# Side-chain replacements in a minibinder against alkyl hydroperoxide reductase E

The target is alkyl hydroperoxide reductase E from Micrococcales.

Target sequence: MALENDTQAPDFELPNQFGEPVRLSDFRGRKAVALVFFPLAFSGTCTGELCELRDNLSIFEDAEVELIGVSVDSKWALRAWSETQGYGFQLLADFWPHGAVAKDYGVFLDERGFANRATFVIDEDGVIRASFISAPGEARPLAAYRTALEQLAARRALSN

Starting binder sequence: SEEEELEALLLLEELGVGKIKKASEKEMEEVKSVLRTLFRKLRKMRPKITDEEIRETVQHQVDYYIGLYNYDENQ

A model of the two together, with the target as the first chain:
Amino acid sequence: MALENDTQAPDFELPNQFGEPVRLSDFRGRKAVALVFFPLAFSGTCTGELCELRDNLSIFEDAEVELIGVSVDSKWALRAWSETQGYGFQLLADFWPHGAVAKDYGVFLDERGFANRATFVIDEDGVIRASFISAPGEARPLAAYRTALEQLAARRALSN
Amino acid sequence: SEEEELEALLLLEELGVGKIKKASEKEMEEVKSVLRTLFRKLRKMRPKITDEEIRETVQHQVDYYIGLYNYDENQ
């Protein structure tokens, strides 16, 4: 089952599309993270979603949130895809063990063999502050991202 | 090139793209177009990527599409 708000996000280390290791805990004390799980690179629905994020990257930048995608693809497939589409954000390869990070977040679909369309907004302390999920065939709407970023902002204001 | 397109088509058949049974003709063409694009881009990443890694990466995508289109909701 997908992880709940106000819980500590599981740490992980995965290679990005360039083979560089990315660890979630490297963002502690520095930046919030929007962690975007998706089924597979090159699919039409995933492409439409990430192109919309690419075209609206400022909502994350303005919120001081690092946008990071995660799928079961190899780093090579993720690189080929991101170069084809011009994605300027990191894509992480949850390739081996297959879907292990998606499983830790409770969003791996065992019978499908990939992650559901789940987004977690994780604050600077590593705590999940917002999340939303769409079915594999349904794109996550941009409004859901805006709502999740508003929830993060509200929690940040309480930490004054 | 024509040689690269033939090589891509032969590889896709070898890796099992023909096992996709429930895709429409249009869907199959789209899948093959995507896979050929992936193959071509991976080849340009040589020598950083090996031929074995290219094959593995394309196989992973073929296996995904086999699962996607052959998925039985009554499992």
């Amino acid at each position: 089952m997908a992880l709940e708000n106000d819980t500590q996000a599981p740490d992980f280390e995965l290679p990005n599309q360039f083979g560089e290791p990315v660890r979630l805990s490297d963002f502690r004390g520095r930046k919030a993270v929007a962690l975007v799980f998706f089924p597979l690179a090159f699919s039409g629905t995933c492409t439409g979603e990430l192109c919309e994020l690419r075209d609206n990257l400022s909502i994350f930048e303005d919120a001081e949130v690092e946008l990071i995608g995660v799928s079961v693809d190899s780093k090579w497939a993720l690189r080929a895809w991101s170069e084809t589409q011009g994605y300027g954000f990191q894509l992480l390869a949850d390739f081996w063990p297959h879907g292990a990070v998606a499983k830790d977040y409770g969003v791996f679909l065992d019978e499908r063999g990939f992650a559901n369309r789940a987004t977690f907004v994780i604050d600077e302390d590593g705590v999940i502050r917002a999340s939303f999920i769409s079915a594999p065939g349904e794109a996550r709407p941009l409004a859901a991202y805006r709502t999740a970023l508003e929830q993060l902002a509200a929690r940040r204001a309480l930490s004054n | 090139s024509e040689e690269e397109e033939l090589e891509a088509l032969l590889l896709l058949e070898e890796l099992g793209v023909g096992k996709i049974k429930k895709a429409s003709e249009k869907e199959m063409e789209e899948v093959k177009s995507v896979l050929r694009t992936l193959f071509r881009k991976l080849r340009k990443m040589r020598p950083k990527i090996t031929d074995e890694e290219i094959r593995e990466t394309v196989q992973h995508q073929v296996d995904y599409y086999i699962g996607l289109y052959n998925y039985d909701e009554n499992q």

All structures and binding effects described here are computed rather than measured.

## 1. Leu42 to Phe

Replacing binder Leu42 with Phe diminishes predicted affinity relative to the parent, the best design so far, which here is the starting sequence. Leu42, in helix 2, rests against target Trp76. The mutant cannot be placed reliably on the target, so its contacts are unknown, but the larger, rigid ring may fit poorly beside the indole. Leu42 is kept.

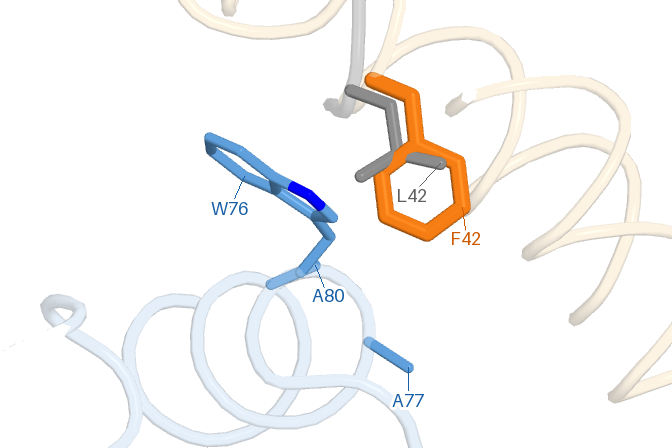
Leu42 to Phe near target Trp76, Ala77 and Ala80, with the old side chain gray, the new one orange and target residues blue. These views use one predicted model apiece and draw its polar contacts as dashes; the discussion ignores those that don't recur across predictions.

## 2. Thr57 to Leu

In the Thr57 to Leu mutant, predicted recognition of the target is far poorer. Binder Thr57, in helix 3, hydrogen-bonds to target Ser74 and lies against Ala77. Leucine has no hydroxyl and needs more room, either of which could matter, although the mutant yields no dependable complex to inspect. The parent stands.

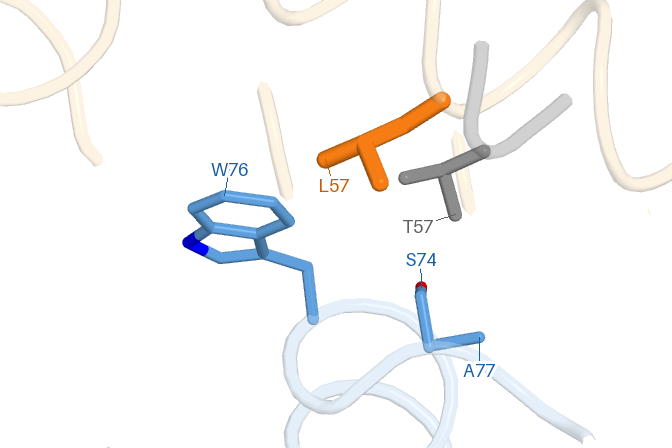
Thr57 to Leu, with target Ser74, Trp76 and Ala77.

## 3. Leu42 to Glu and Tyr64 to Arg

Between the parent and the mutant combining Leu42 to Glu with Tyr64 to Arg, the better predicted binder is the parent, by far. Binder Leu42 touches target Trp76, while Tyr64 in helix 3 covers target Leu40 and Phe114. No trustworthy binding mode emerges. Both replacements bring charge to hydrophobic contacts, a plausible cost that cannot be apportioned between them, and neither is retained.

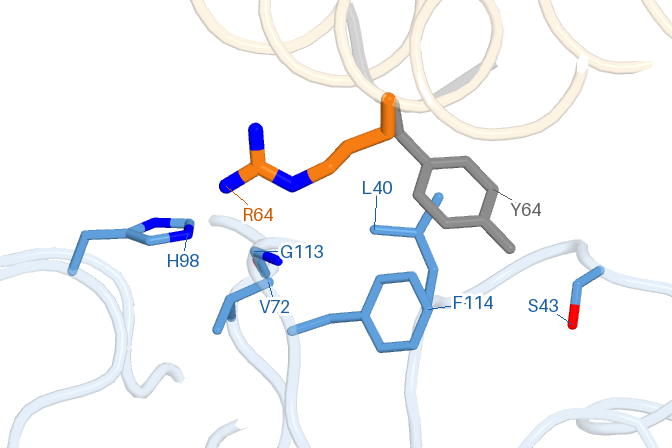
Tyr64 to Arg, overlaid on the parent's pose near target Leu40, Val72 and Phe114.

## 4. Val34 to Asn and Lys48 to Glu

With Val34 to Asn and Lys48 to Glu introduced, predicted affinity rises sharply. In binder helix 2, Asn34 keeps valine's contact with target Phe42 and adds a hydrogen bond to its backbone. In the following loop, Lys48 only grazes target Trp76, whereas Glu48 lies against it and forms a salt bridge with target Arg79.

Elsewhere, binder Tyr65 gains a hydrogen bond to the target Phe42 backbone, Thr57 loses its bond to target Ser74, and Glu56 and Gln61 lose contact with target Phe95 and Leu40, respectively. The new polar pairings probably outweigh these losses, though neither replacement is tested alone. This mutant becomes the parent.

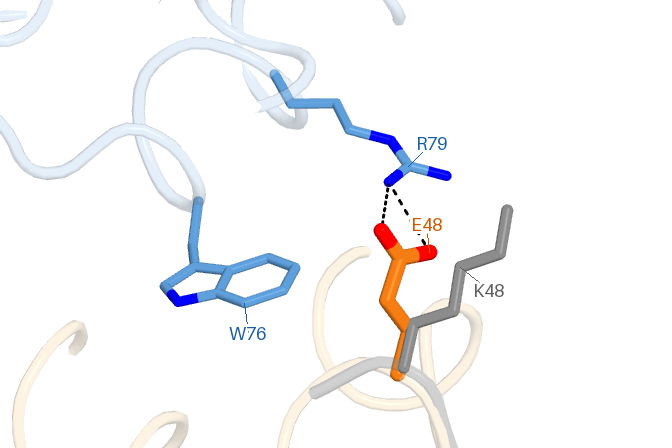
Lys48 to Glu, with target Trp76 and Arg79.

## 5. Ile49 to Leu and Gln61 to Met

Benchmarked against the new parent, the mutant with Ile49 to Leu and Gln61 to Met ranks far lower for predicted binding. Binder Ile49, in the loop, touches target Trp76, and Gln61 in helix 3 hydrogen-bonds to the backbone of target Ala41. The mutant's placement is uncertain. Altered branching at position 49 or loss of the amide at 61 could be responsible, and both replacements are dropped.

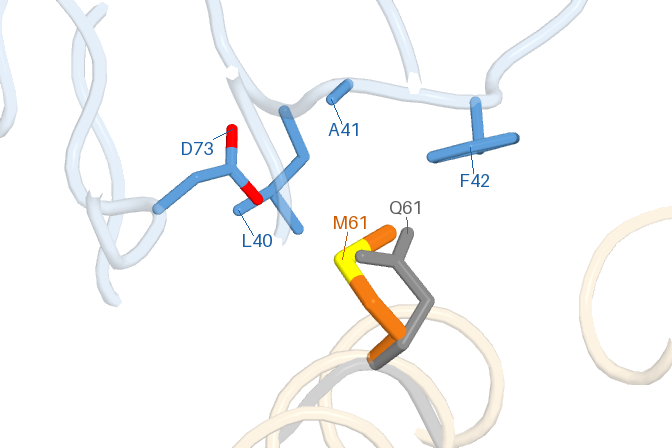
Gln61 to Met, superimposed on the parent's pose beside target Ala41, Phe42 and Asp73.

## 6. Asn34 to Met and Lys41 to Leu

Together, Asn34 to Met and Lys41 to Leu diminish predicted affinity. Binder Met34 touches target Phe42 and Ser43 but lacks asparagine's hydrogen bond to the backbone. Also in helix 2, Lys41 reaches target Ala80 and Thr84, while Leu41 reaches only Ala80. The missing hydrogen bond is a plausible cause, although the effects are not separated. The parent is unchanged.

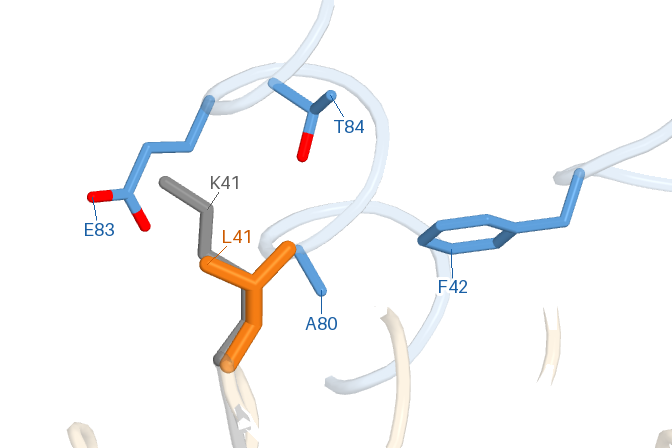
Lys41 to Leu, with target Ala80, Glu83 and Thr84.

## 7. Lys41 to Tyr

In the Lys41 to Tyr mutant, modelled recognition of the target is much poorer. Binder Tyr41 preserves lysine's contacts with target Ala80 and Thr84, and adds both packing and a hydrogen bond with target Glu83. These contacts do not explain the loss, and they show that a busier interface need not rank higher. Lys41 stays.

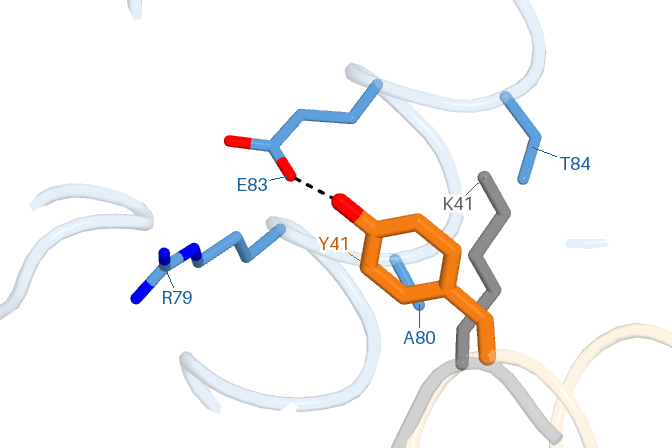
Lys41 to Tyr, with target Arg79, Ala80, Glu83 and Thr84.

## 8. Ile49 to Leu and Thr57 to Val

Of the parent and the mutant with Ile49 to Leu and Thr57 to Val, the parent is predicted to bind far better, and it is retained. Its Ile49 and Thr57 touch target Trp76 and Ala77, respectively; the mutant has no reliable docked structure. Valine resembles threonine in shape, so the hydroxyl may matter. However, Leu49 also appears in mutant 5 and could account for both losses.

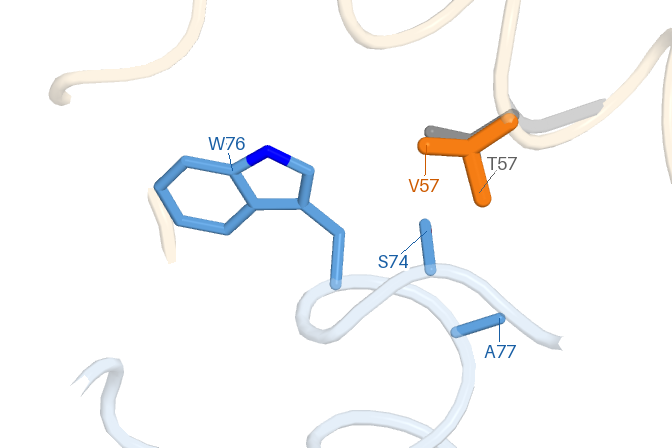
Thr57 to Val, laid onto the parent's pose near target Ser74, Trp76 and Ala77.

## 9. Tyr65 to Phe and Gly67 to Gln

With Tyr65 to Phe and Gly67 to Gln introduced in helix 3, computed affinity rises. Binder Phe65 gives up tyrosine's hydrogen bond to the target Phe42 backbone and instead nestles against Leu40, Phe42 and Ser43, a largely nonpolar patch that should suit a phenyl ring. Binder Gly67 scarcely meets target Arg112, whereas Gln67 lies along it and hydrogen-bonds to it. Either replacement may supply the gain, and both are carried forward.

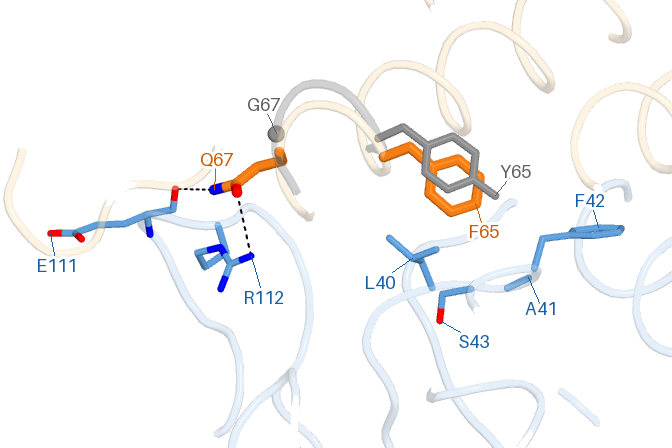
Tyr65 to Phe and Gly67 to Gln, with target Leu40, Phe42, Ser43 and Arg112.

## 10. Glu48 to Pro and Leu68 to Val

Compared with the parent, the mutant with Glu48 to Pro and Leu68 to Val ranks lower for predicted binding. Binder Pro48 makes no lasting contact, forfeiting glutamate's packing with target Trp76 and salt bridge with Arg79. In helix 3, Leu68 only brushes target Arg112, while Val68 meets target Phe114. New hydrogen bonds link the binder Arg46 backbone to target Arg79 and binder Gln61 to target Asp73. Losing Glu48 may outweigh these additions, and neither replacement is kept.

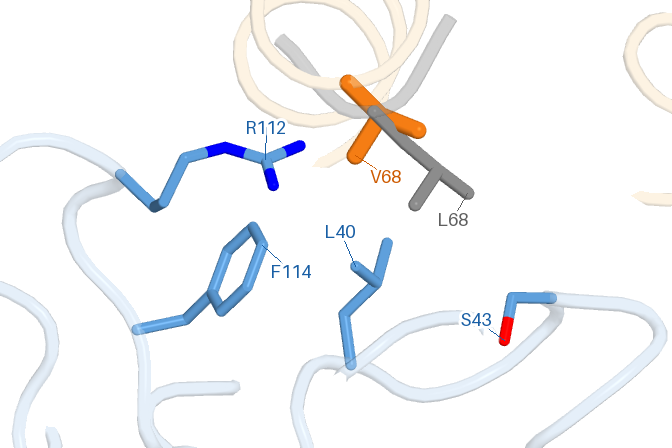
Leu68 to Val, with target Leu40, Arg112 and Phe114.

## 11. Tyr64 to Leu

Tyr64 to Leu improves predicted affinity over the parent. Binder Tyr64 contacts target Leu40, Val72 and His98 in this background; Leu64 keeps the first two and exchanges His98 for Phe114. Hydrogen bonds appear between binder His60 and the target Val72 backbone, binder Gln61 and target Asp73, and the binder Gln67 backbone and target Arg112. Binder Thr37 loses contact with target Thr84. The smaller hydrophobic side chain may let helix 3 seat more closely, and this mutant becomes the parent.

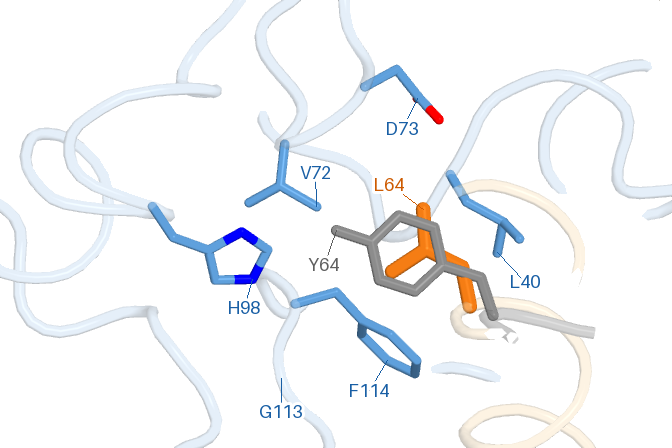
Tyr64 to Leu, with target Leu40, Val72, His98 and Phe114.

## 12. Leu38 to Lys

In the Leu38 to Lys mutant, recognition of the target is expected to be far poorer. Binder Leu38, in helix 2, sits against target Phe42 and Ala77. No credible complex is obtained with lysine, probably because its charged tip is costly to bury between nonpolar side chains. Leu38 remains.

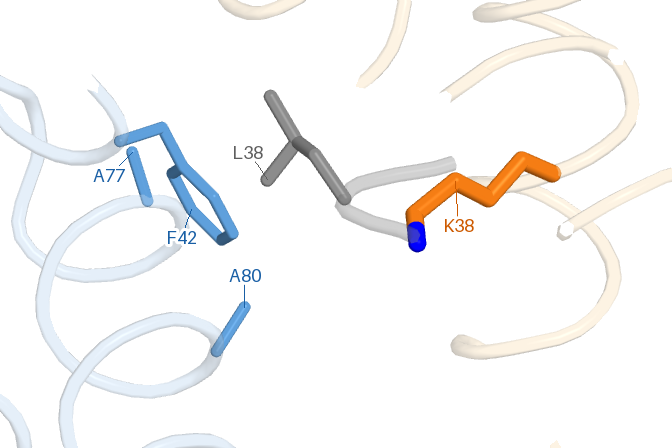
Leu38 to Lys, overlaid on the parent's pose beside target Phe42, Ala77 and Ala80.

## 13. Lys41 to Glu

Of the parent and the Lys41 to Glu mutant, neither is clearly the better predicted binder. Binder Glu41 keeps the contact with target Ala80, loses that with Thr84, and brings its negative charge close to target Glu83. The tolerance suggests that neither a positive charge nor the Thr84 contact is essential here. The parent stays in place.

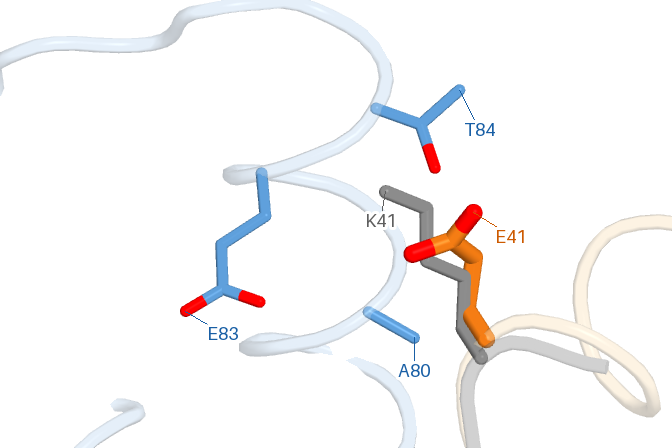
Lys41 to Glu, with target Ala80, Glu83 and Thr84.

## 14. Glu30 to Gln and Gln61 to Phe

With Glu30 to Gln and Gln61 to Phe introduced, predicted affinity falls steeply. Binder position 30, in helix 2, makes no persistent target contact in either form. Phe61 touches target Phe42 but loses glutamine's hydrogen bonds to the target Ala41 backbone and Asp73. The binder Gln67 backbone also loses its bond to target Arg112, while binder Glu53 gains contact with target Trp76. A bulky ring in a polar site is the likelier cause, and the pair is discarded.

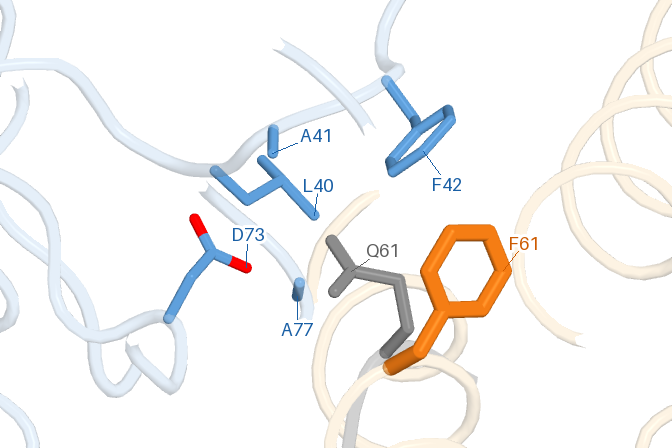
Gln61 to Phe, with target Ala41, Phe42 and Asp73.

## 15. Gln61 to Glu and Gln67 to Met

Set against the parent, the mutant with Gln61 to Glu and Gln67 to Met ranks about equally for predicted binding. Binder Glu61 loses both of glutamine's hydrogen bonds and lies against target Ala77 and the like-charged Asp73. Binder Met67 retains the packing and backbone hydrogen bond with target Arg112 but no longer meets Phe114. The contacts do not explain why these changes are tolerated. The parent is kept.

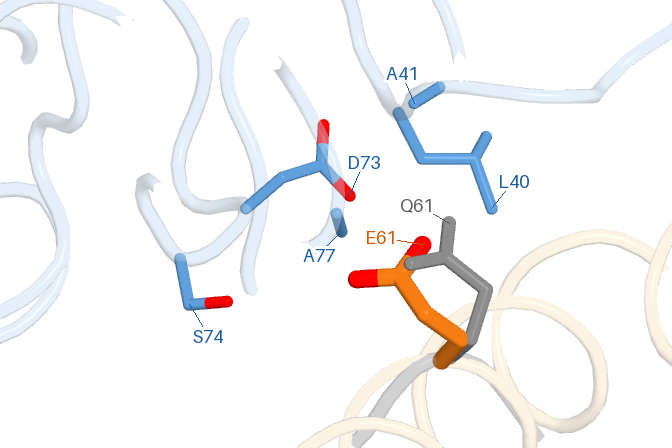
Gln61 to Glu, with target Ala41, Asp73 and Ala77.

## 16. Met45 to Trp and Ile49 to Phe

Met45 to Trp combined with Ile49 to Phe greatly diminishes predicted affinity. In binder helix 2, Trp45 keeps methionine's contacts with target Trp76, Arg79 and Ala80 and adds Glu83. Phe49, like isoleucine, touches target Trp76.

Neighbouring contacts rearrange: binder Leu38 loses target Phe42 and gains Trp76, while binder Lys41 trades target Thr84 for a salt bridge with Glu83. Target Trp76 also gains binder Arg46 and loses Glu48. The added rings may crowd this region, and neither is carried forward.

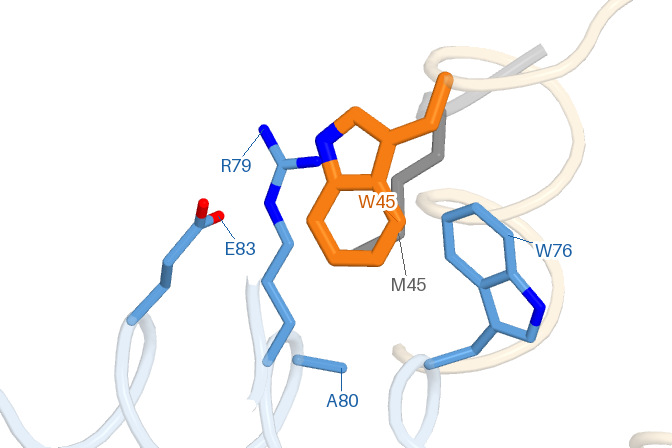
Met45 to Trp, with target Trp76, Arg79, Ala80 and Glu83.

## 17. Glu53 to Leu and Leu68 to Met

In the mutant with Glu53 to Leu and Leu68 to Met, predicted recognition is essentially intact. In binder helix 3, Leu53 rests on target Trp76, which glutamate hardly reaches. Met68 preserves the parent's backbone hydrogen bond to target Arg112 and contact with Phe114, and extends to target Pro39 and Leu40. Binder Thr37 regains target Thr84. The extra packing brings no evident benefit, so the parent stands.

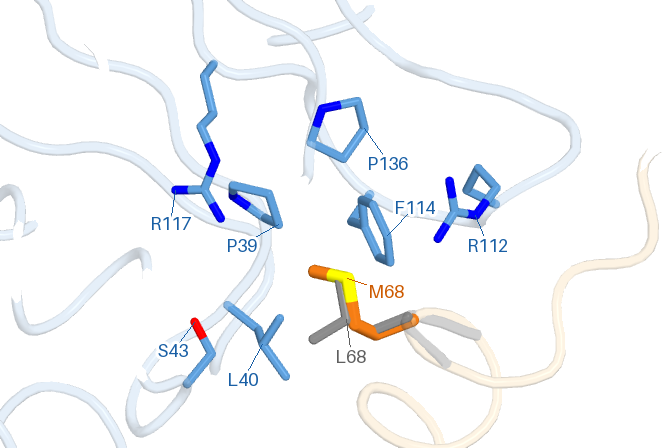
Leu68 to Met, with target Pro39, Leu40, Arg112 and Phe114.

## 18. Met45 to Trp and Gln67 to Ala

Between the parent and the mutant with Met45 to Trp and Gln67 to Ala, neither has a clear predicted advantage. Binder Trp45 again adds target Glu83 to methionine's contacts, while Ala67 loses the backbone hydrogen bond and only skims target Arg112 and Phe114. Binder Lys41 gains a salt bridge with target Glu83, and Thr57 meets target Trp76, which may compensate. Tolerance of Trp45 here points to Phe49, alone or in combination, as the liability in mutant 16. The parent is unchanged.

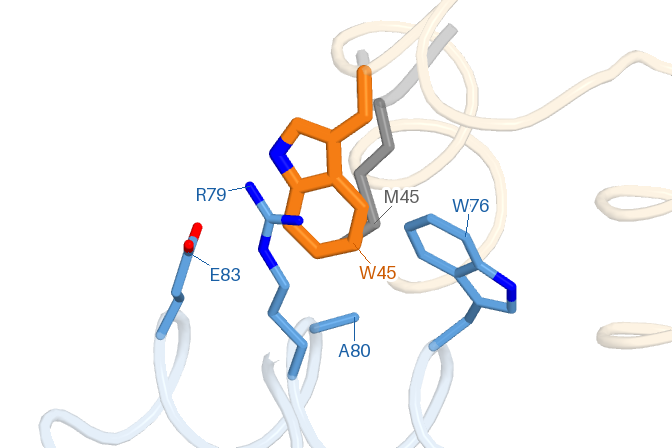
Met45 to Trp, beside target Trp76, Arg79, Ala80 and Glu83.

## 19. Thr37 to Leu and Gln67 to Lys

With Thr37 to Leu and Gln67 to Lys introduced, computed affinity holds roughly steady. Binder Leu37, in helix 2, touches target Phe42 as threonine does. Lys67 stays against target Arg112 but loses the backbone hydrogen bond and the contact with target Phe114, while binder Glu53 gains target Trp76. Position 67 thus appears permissive, having also accepted Met and Ala in paired replacements. Neither change is adopted.

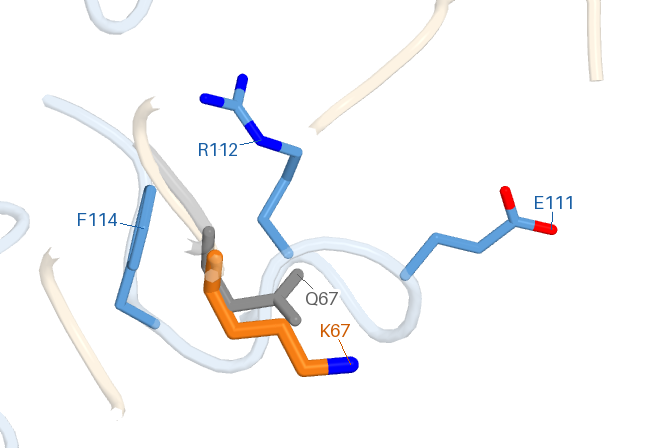
Gln67 to Lys, with target Glu111, Arg112 and Phe114.

## Final design and target preferences

The best design overall is mutant 11, which is predicted to bind far better than the start and has a confidently modelled interface. It carries Val34 to Asn, Lys48 to Glu, Tyr64 to Leu, Tyr65 to Phe and Gly67 to Gln.

Final binder sequence: SEEEELEALLLLEELGVGKIKKASEKEMEEVKSNLRTLFRKLRKMRPEITDEEIRETVQHQVDLFIQLYNYDENQ

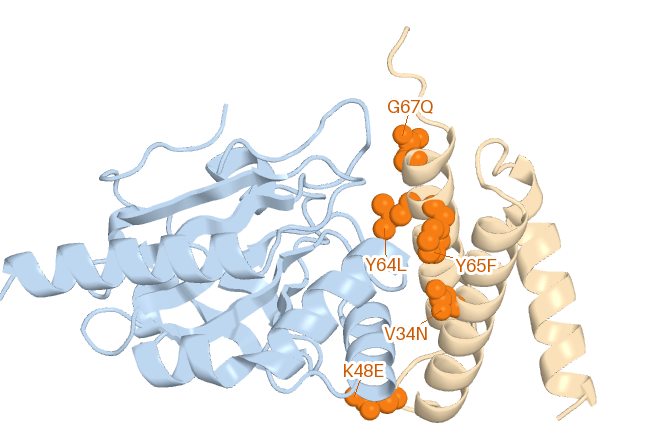
The final complex, with the target pale blue, the binder pale orange and side chains that differ from the start as orange spheres.

The predictions favor moderately sized side chains around target Phe42, Trp76 and Ala77, supplied by binder Leu38, Leu42, Ile49 and Thr57. Against the target loops bearing Leu40, Val72 and Phe114, they favor a hydrophobic face on helix 3, with Leu64 and probably Phe65. Polar groups are preferred where the target offers partners: binder Asn34 for the Phe42 backbone, binder Glu48 for Arg79, and binder Gln61 for the Ala41 backbone and Asp73, although Glu is tolerated at 61. Among the adopted replacements, only Leu64 has its benefit isolated.

The predictions disfavor lysine at binder position 38, phenylalanine at 42 and tyrosine at 41. Less directly, paired replacements argue against charge at 42 and 64, nonpolar residues at 61, and exchanging Ile49 for Leu or Phe. Binder positions 37, 45, 53, 67 and 68 each accept some variation, but added contacts there do not reliably raise predicted affinity.